Side-chain replacements in a nanobody directed at a PRC-barrel domain protein

The target is a PRC-barrel domain containing protein, possibly a single domain of it: MQSHASGEHASDNIAQANTQADQTNLSEAQELRSLDEWDYSALYEQGGFRAEQLLEANVFSPQENEIGEMENIVLDQRNQIVTLIAEVGGMWDSGDRHVAIPWDEVEFFEAGIMAPVRQDNVEEYDLFTNVAIDEAYIHKQELERVSRVEEDVSTGPQIWKISDVIDDYASLKGGKGFGYITDALFSSEGIMQAIIINPSNVENGKGGPRAYPFYGYSEGWRPGDSHYLLPYSREDAKELPVFDYEKYDGVLN

The starting nanobody, numbered sequentially rather than by an antibody scheme, is: QVQLQESGGGSVQAGGSLRLSCVASGSDFSKYPMDWYRQAPGKQRELVAGIKTNGKKHYGDFVKGRFTISRDNAKNTVYLQMDSLKPEDTAVYYCAARRRGGYGRFDIYWGHGTQVTVSS

Predicted complex (target, then binder):
């Protein structure tokens, strides 16, 4: 896996997790963190970004021409971004196309994201005919079921989309409702490490979005589940400060 | 400027059923996650059910399979089918549309509410 959050720097990482062979080790590696010790500020200082920032990004060709906009983010079972889905080519005679861009081909820069997609090669990235994505990341049958209204359809057994968790309802330890997932935090390498939840039932005016460690597959969550389980008590979950968007706004300059 | 108007409330005996409707106007309904909330006298407003734009549904823990949320985007309407009603379900029920306000916030557009009364 390549690093994609460092901009024009090294976009390649070897983030192939050697833990794929043992799910028990994955669970132990993602032990429940104490919220008293939870600190996501270093993530942002090291080039982390929010899912919403990436999803709102415009997409540029290597010639720095704006060609489209982000649509979705595809992650593997290790919560690593593997593919970006974008809609490009609205200015081309062929009209809009959905493209699948491997994460290691993406670079951040001031105006958005840059990808090696142009009018003359866009068919190599076409979401529904891209052989590379069929063979590497997404089974063709699952990919063909992924359309513009495909939020109702899971991507597959080994991959999922950020839209599978955004706007999901979150429950606390013991099943009590808590709030809605509105965003996620990624490391510069594209590993999802936190979710942002806006509590829906607050007392004494202590509402607002807060960032929590993400426990995805390691805690048994699946994208089709009706609720995301936030494995904390209401008392502990409410004590975190509101996420300071103004401090972290503009990471994608 | 979305406007929401609930209907279908009323009085019913325990064990009975009601179907609430919420019609949206003033904006593209299909772009909003939609929720039902309720508020009994002296209690905080609580989530009853929600439905995402992709049709994925969620329910408050007290619902326990008794209620079903659905939406019809062609009619700009969200529904709440309430079965096996109990006296503790007595409340004013509100339709809500959630719009992202940026920076993890929601703008919530509330309906005026409809009264549901369940007598034992």
């Amino acid at each position: 896996m390549q690093s994609h959050a460092s901009g024009e720097h090294a976009s390649d990482n070897i983030a192939q997790a050697n833990t794929q062979a043992d799910q028990t080790n994955l669970s132990e590696a993602q032990e429940l963190r104490s919220l008293d010790e939870w600190d996501y500020s270093a993530l942002y200082e090291q080039g982390g970004f929010r899912a919403e920032q990436l999803l709102e990004a415009n997409v540029f060709s290597p010639q720095e021409n704006e060609i489209g906009e982000m649509e979705n983010i595809v992650l593997d079972q290790r919560n690593q971004i593997v593919t970006l889905i974008a809609e490009v080519g609205g200015m081309w005679d062929s009209g809009d196309r959905h493209v699948a861009i491997p994460w290691d081909e993406v670079e951040f820069f001031e105006a958005g994201i840059m990808a090696p997609v142009r009018q003359d090669n866009v068919e190599e990235y076409d979401l529904f005919t891209n052989v590379a994505i069929d063979e590497a990341y997404i089974h063709k049958q699952e990919l063909e079921r992924v359309s513009r209204v495909e939020e109702d359809v899971s991507t597959g057994p080994q991959i999922w989309k950020i839209s599978d968790v955004i706007d999901d309802y979150a429950s606390l330890k013991g099943g009590k409702g808590f709030g809605y997932i509105t965003d996620a935090l990624f490391s510069s390498e594209g590993i999802m490490q936190a979710i942002i939840i806006n509590p829906s039932n607050v007392e004494n005016g202590k509402g607002g979005p807060r960032a929590y460690p993400f426990y995805g597959y390691s805690e048994g969550w699946r994208p089709g589940d009706s609720h995301y389980l936030l494995p904390y008590s209401r008392e502990d979950a409410k004590e975190l400060p509101v996420f300071d968007y103004e401090k972290y706004d503009g990471v994608l300059n | 400027q979305v406007q929401l108007q609930e209907s279908g409330g009323g009085s019913v005996q325990a064990g009975g059923s009601l179907r609430l409707s919420c019609v949206a106007s003033g904006s593209d309904f299909s772009k909003y996650p939609m929720d039902w909330y309720r508020q009994a006298p002296g209690k905080q407003r609580e989530l009853v059910a929600g439905i995402k734009t992709n049709g994925k549904k969620h329910y408050g823990d007290f619902v326990k399979g008794r209620f079903t949320i659905s939406r019809d985007n062609a009619k700009n309407t969200v529904y709440l089918q309430m079965d096996s009603l109990k006296p503790e379900d007595t409340a004013v029920y509100y339709c809500a549309a959630r719009r992202r306000g940026g920076y993890g916030r929601f703008d919530i557009y509330w309906g005026h509410g409809t009264q549901v009364t369940v007598s034992s």

All structures here are computed, and every statement about binding is a prediction drawn from a modelled interface, not a measurement.

The first round makes the replacement Lys56Asn in CDR2. The lysine forms a salt bridge with target Asp168, hydrogen-bonds to the target backbone at Pro223 and Asp225, and lies against Ser226. The Lys56Asn variant is predicted to lose affinity, so the starting design remains the baseline. Asparagine only grazes target Gly224, probably because a short, neutral amide can neither reach as far nor complement the aspartate's charge.

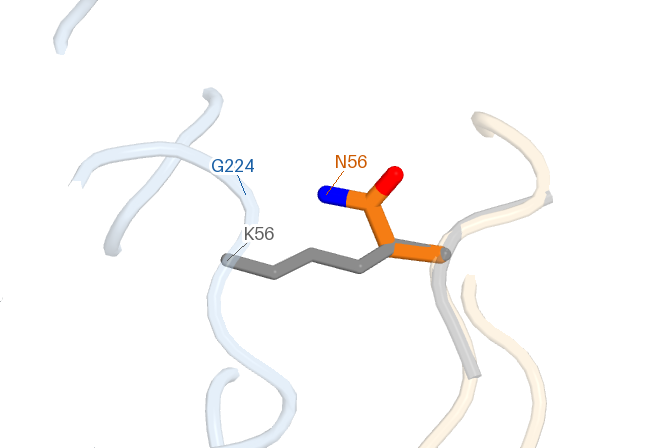
Lys56Asn beside target Gly224, with the old binder laid onto the new pose; close-ups show the old side chain in gray, the new one in orange and target residues in blue. The close-ups each come from a single predicted structure, whose polar contacts are dashed; some don't hold up in repeat predictions, and the text doesn't count them.

The second round tests His58Asn, also in CDR2, where histidine rests against target Tyr169 and Tyr180 and hydrogen-bonds to the latter. With this replacement, predicted affinity increases, and the variant becomes the baseline. Asparagine keeps the same contacts, while binder Asp35 and Leu47 now pack against Tyr180. The smaller polar side chain may let its neighbours settle closer to that ring.

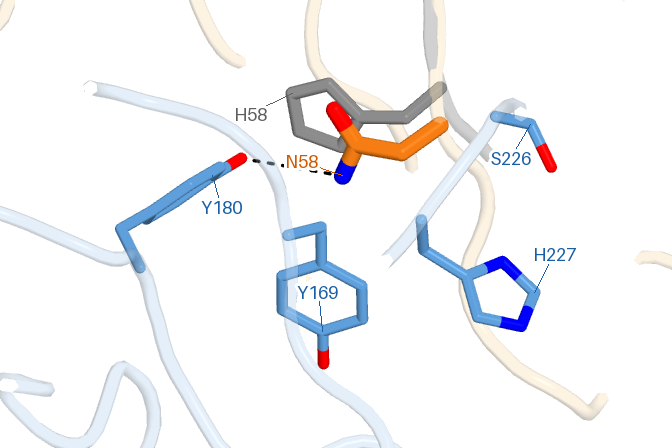
His58Asn with target Tyr169, Tyr180, Ser226 and His227.

The third round combines Lys52Arg/Asn54Glu in CDR2. Lys52 pairs with target Asp168, lies against Asp167 and hydrogen-bonds to the backbone of Ser163 and Ile166; Asn54 has no stable contact. The variant's affinity is estimated to be close to that of the baseline, which is retained. Arginine preserves the lysine's interactions except the bond to Ser163, and glutamate merely brushes target Glu151. Binder Leu47 gains packing on target Ser200, while binder Lys56 loses packing on Asp168. Keeping the positive charge plausibly preserves what matters at position 52.

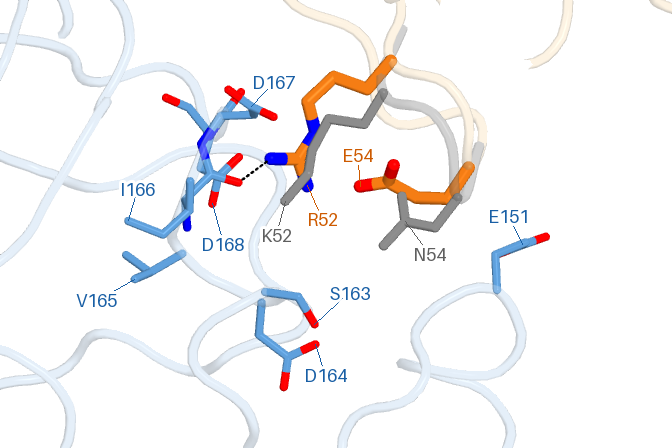
Lys52Arg/Asn54Glu with target Glu151 and the stretch from Ser163 to Asp168.

The fourth round introduces Pro33Arg/Arg105Leu. Pro33, in CDR1, sits against target Asp167, and Arg105, in CDR3, lightly touches target Asn198 and Pro209. In terms of predicted binding, the pair is a step backward from the baseline. Arg33 hydrogen-bonds to the Asp167 backbone and packs on target Tyr180, whereas Leu105 stays marginal. Binder Tyr37 and Arg98 gain hydrogen bonds to Tyr180, but binder Asn58 loses its own and slides from target Tyr169 toward Ser226. The long arginine may disturb this region, although neither replacement is tested alone.

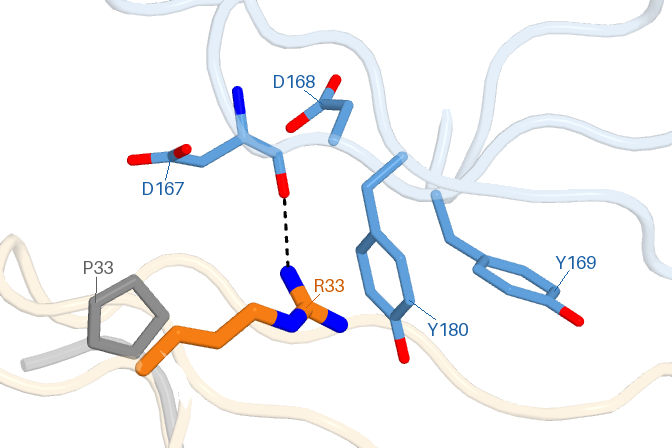
Pro33Arg with target Asp167, Asp168, Tyr169 and Tyr180.

The fifth round places Gly102Tyr in CDR3, at a glycine that only skims target Glu52. Should it be adopted, the target is expected to be held much more weakly, so the baseline stands. The tyrosine finds no lasting partner. Binder Leu47 and Asn58 lose their contacts with target Tyr180, though binder Tyr37 gains a hydrogen bond to it. Glycine may permit a loop conformation that tyrosine cannot easily take.

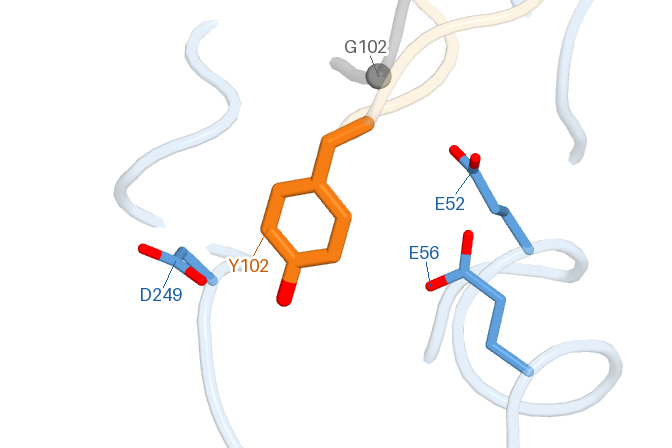
Gly102Tyr with target Glu52, Glu56 and Asp249.

The sixth round examines Gly55Glu, at a CDR2 position with no persistent target contact. The Gly55Glu variant is predicted to keep its affinity, and the baseline is unchanged. Glutamate also makes no stable contact, which presumably explains why an added negative charge is tolerated against this acidic target.

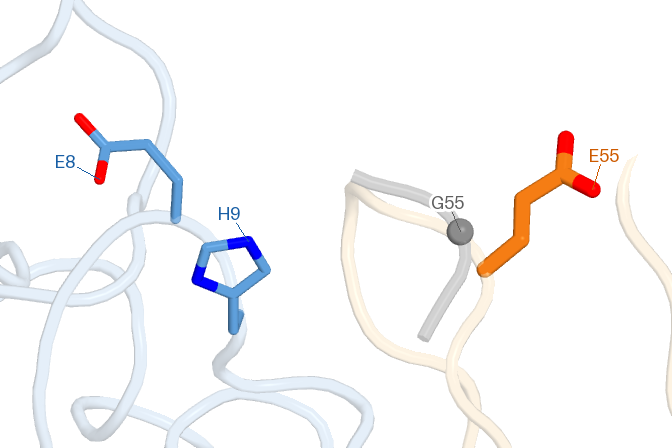
Gly55Glu with target Glu8 and His9.

The seventh round tries Lys56Tyr. In the baseline, the lysine pairs with target Asp168, lies against Ser226 and hydrogen-bonds to the backbone of Asp164, Pro223 and Asp225. Computed affinity decreases sharply with this replacement, and lysine stays. Tyrosine packs on target Gly224 and Ser226 and bonds to the Gly224 backbone, but the salt bridge and the original hydrogen bonds disappear. With both asparagine and tyrosine faring worse, the site appears to need a positive group amid its carboxylate and backbone oxygens.

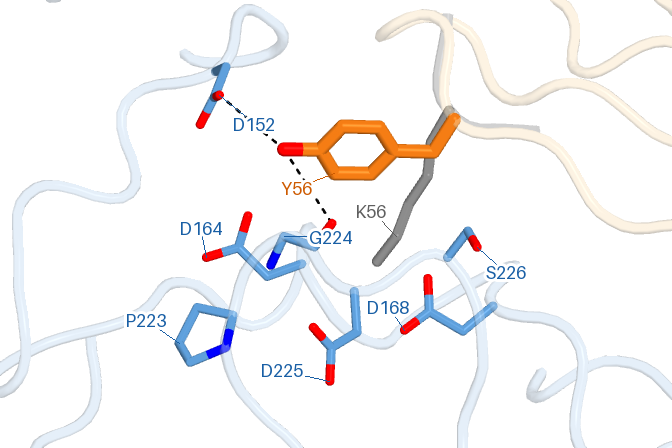
Lys56Tyr with target Asp164, Asp168 and Pro223 to Ser226.

The eighth round makes Arg98Tyr in CDR3, where arginine forms a salt bridge with target Asp167 and packs on Tyr180. The variant's affinity is estimated to be near that of the baseline, which is kept. Tyrosine hydrogen-bonds to Asp167 and packs against both residues, so it may substitute for the arginine without a charge. The pose also shifts: among other changes, binder Ile108 reaches target Ser200 and binder Leu47 leaves Tyr180. The even result may therefore reflect offsetting effects.

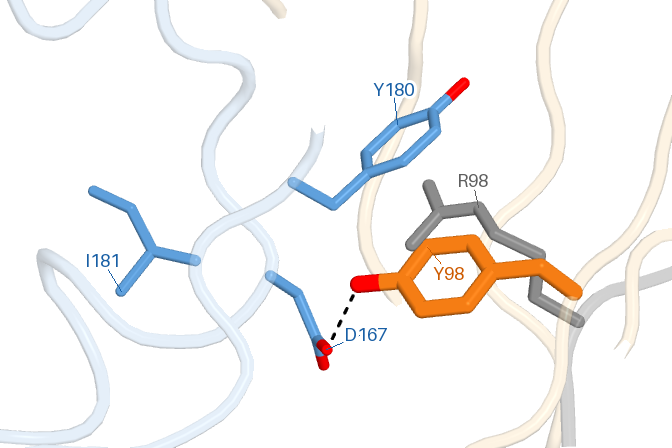
Arg98Tyr with target Asp167, Tyr180 and Ile181.

The ninth round tests Lys52Trp, replacing the lysine that engages target Asp167, Asp168 and the backbone of Ser163 and Ile166. For predicted binding, this is a large step backward, and it is not carried forward. The variant cannot be placed reliably on the target, so no new contacts can be assigned. Given that arginine is tolerated here, a bulky, uncharged indole seems poorly suited to a site lined with oxygen atoms.

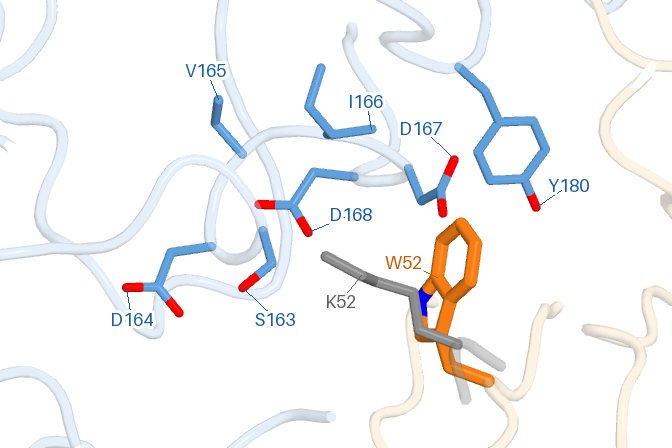
Lys52Trp with target Ser163 to Asp168 and Tyr180.

The tenth round joins Arg100Asn/Tyr103Arg in CDR3. Arg100 forms a salt bridge with target Asp167 and bonds to the Thr182 backbone, while Tyr103 rests on target Tyr245. Should both be adopted, the target is expected to be held about as tightly, so the baseline remains. Asn100 gives up the arginine's contacts and only grazes target Glu52. Arg103 keeps the packing on Tyr245, bonds to its backbone and pairs with target Asp249. A loss at one position may cancel a gain at the other.

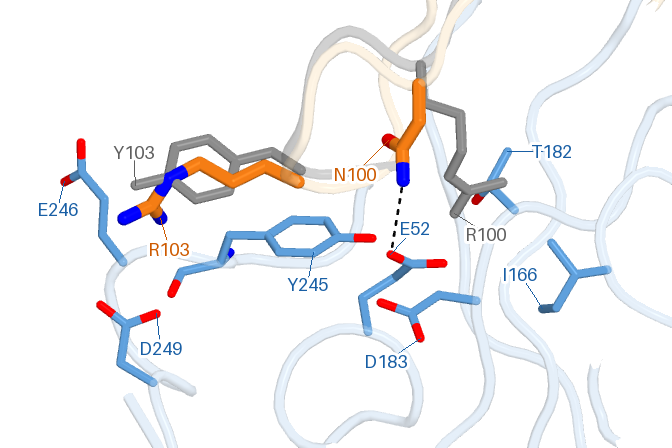
Arg100Asn/Tyr103Arg with target Glu52, Ile166, Thr182, Tyr245 and Asp249.

The eleventh round combines Pro33His/Tyr103Arg, at binder residues that lie against target Asp167 and Tyr245, respectively. This variant is predicted to gain substantial affinity and becomes the baseline. His33 retains the packing on Asp167 and adds a hydrogen bond. Arg103 packs on Tyr245 and bonds to its backbone, while its own backbone bonds to target Glu52; the Asp249 salt bridge is absent here. Binder Tyr37 now hydrogen-bonds to target Tyr180, as binder Asn58 switches to the backbone of target Tyr169 and Ser226, and binder Asp35 and Leu47 lose packing on Tyr180. Added hydrogen bonding near acidic residues is a plausible cause, but neither replacement can be credited alone.

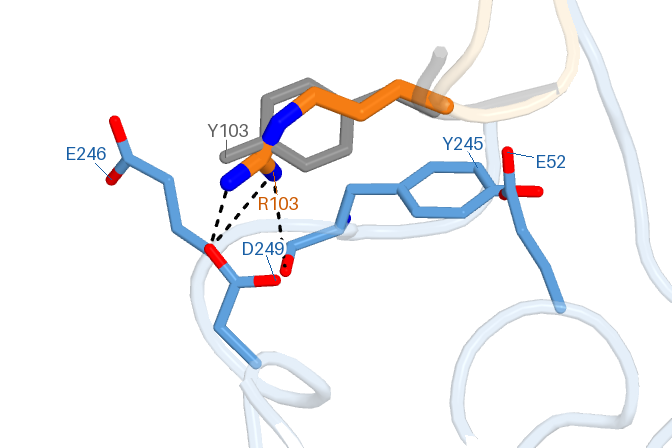
Tyr103Arg with target Glu52, Tyr245, Glu246 and Asp249.

The twelfth round introduces Gly104Tyr in CDR3, where the glycine backbone hydrogen-bonds to target Thr182, Asn198 and Tyr245. Modelled affinity falls far below that of the baseline, which is retained. Tyrosine packs on Tyr245 but forfeits those bonds, and neighbouring binder Arg103 loses its bond to the Tyr245 backbone. The absence of a side chain probably lets the loop approach closely enough to bind through its main chain.

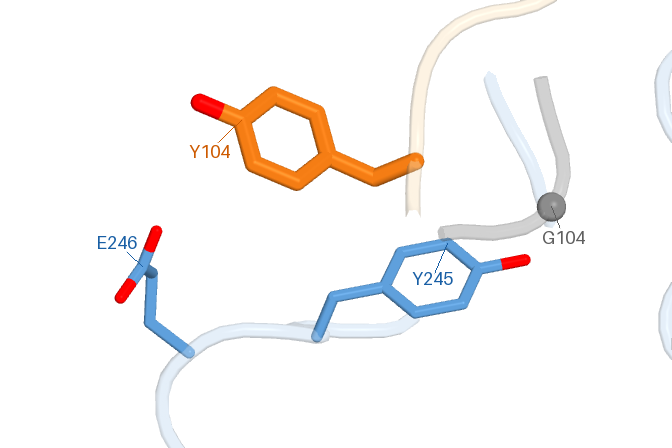
Gly104Tyr with target Tyr245 and Glu246, with the old binder laid onto the new pose.

The thirteenth round restores the original residue through Asn58His. The asparagine now packs against target Tyr169 and Ser226 and hydrogen-bonds to the backbone of each. The variant's affinity is estimated to be much lower than that of the baseline, so asparagine stays. Histidine resumes its earlier contacts with target Tyr169 and Tyr180, while the backbone bonds vanish, as does the bond from binder Tyr37 to Tyr180. Asparagine is thus preferred in both backgrounds, perhaps because it leaves more room around Tyr180.

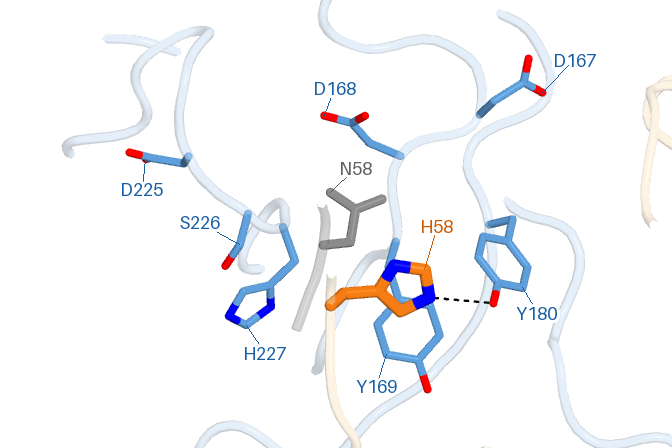
Asn58His with target Tyr169, Tyr180, Ser226 and His227.

The fourteenth round makes Lys56Ser/Arg103Val. Lys56 ties target Asp168 to the backbone of Asp164, Pro223 and Asp225, and Arg103 engages target Tyr245 and Glu52. In predicted binding, the pair is a major step backward and is discarded. Serine makes no stable contact, and valine keeps only the packing on Tyr245. Binder Arg100 gains a salt bridge with target Glu52, apparently without compensating. The loss agrees with the earlier results at position 56, but valine's share is unknown.

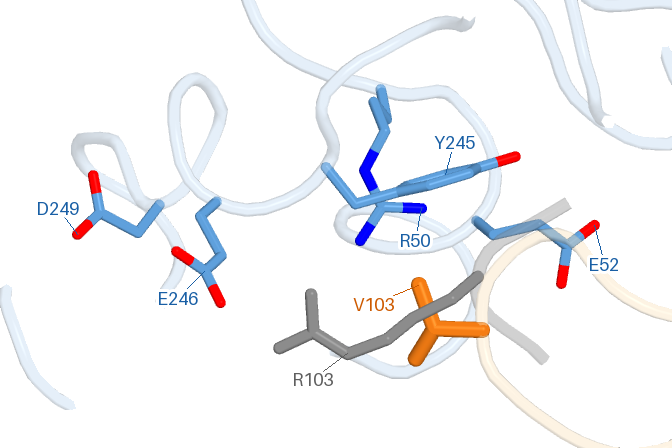
Arg103Val with target Arg50, Glu52, Tyr245, Glu246 and Asp249.

The best design overall carries Pro33His/His58Asn/Tyr103Arg. It is predicted to bind far better than the starting nanobody, with a confidently modelled interface. Its sequence is: QVQLQESGGGSVQAGGSLRLSCVASGSDFSKYHMDWYRQAPGKQRELVAGIKTNGKKNYGDFVKGRFTISRDNAKNTVYLQMDSLKPEDTAVYYCAARRRGGRGRFDIYWGHGTQVTVSS

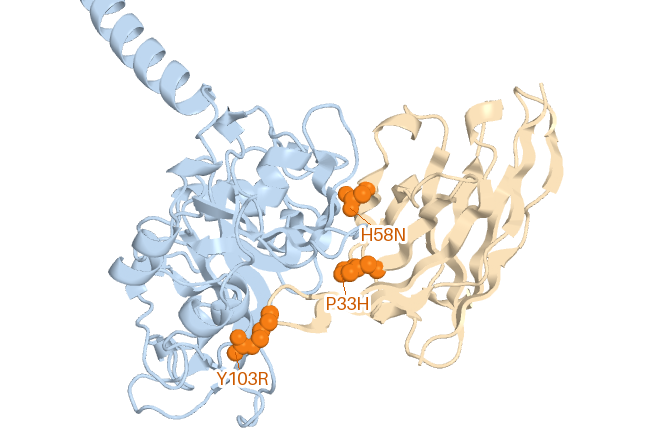
The whole final complex, with the target in pale blue, the binder in pale orange and the side chains that differ from the start as orange spheres.

The predictions favor a binder that meets target Asp167, Asp168 and the nearby backbone with positive charges and hydrogen-bond donors. That means lysine at binder position 56 and lysine, or possibly arginine, at 52. Arg98 and Arg100 also engage Asp167 but appear less strictly required. Around target Tyr169, Tyr180 and Ser226, the models prefer a compact asparagine at binder position 58, with binder Asp35, Tyr37 and Phe106 contacting Tyr180. Histidine at 33 and arginine at 103 are favored as a pair, facing target Asp167 and Tyr245. Binder positions 102 and 104 are best left as glycine, the latter bonding through its backbone to target Thr182, Asn198 and Tyr245. The replacements to avoid, on these predictions, are neutral residues at 56, histidine at 58, and bulky aromatics at 52 or at either of those glycines.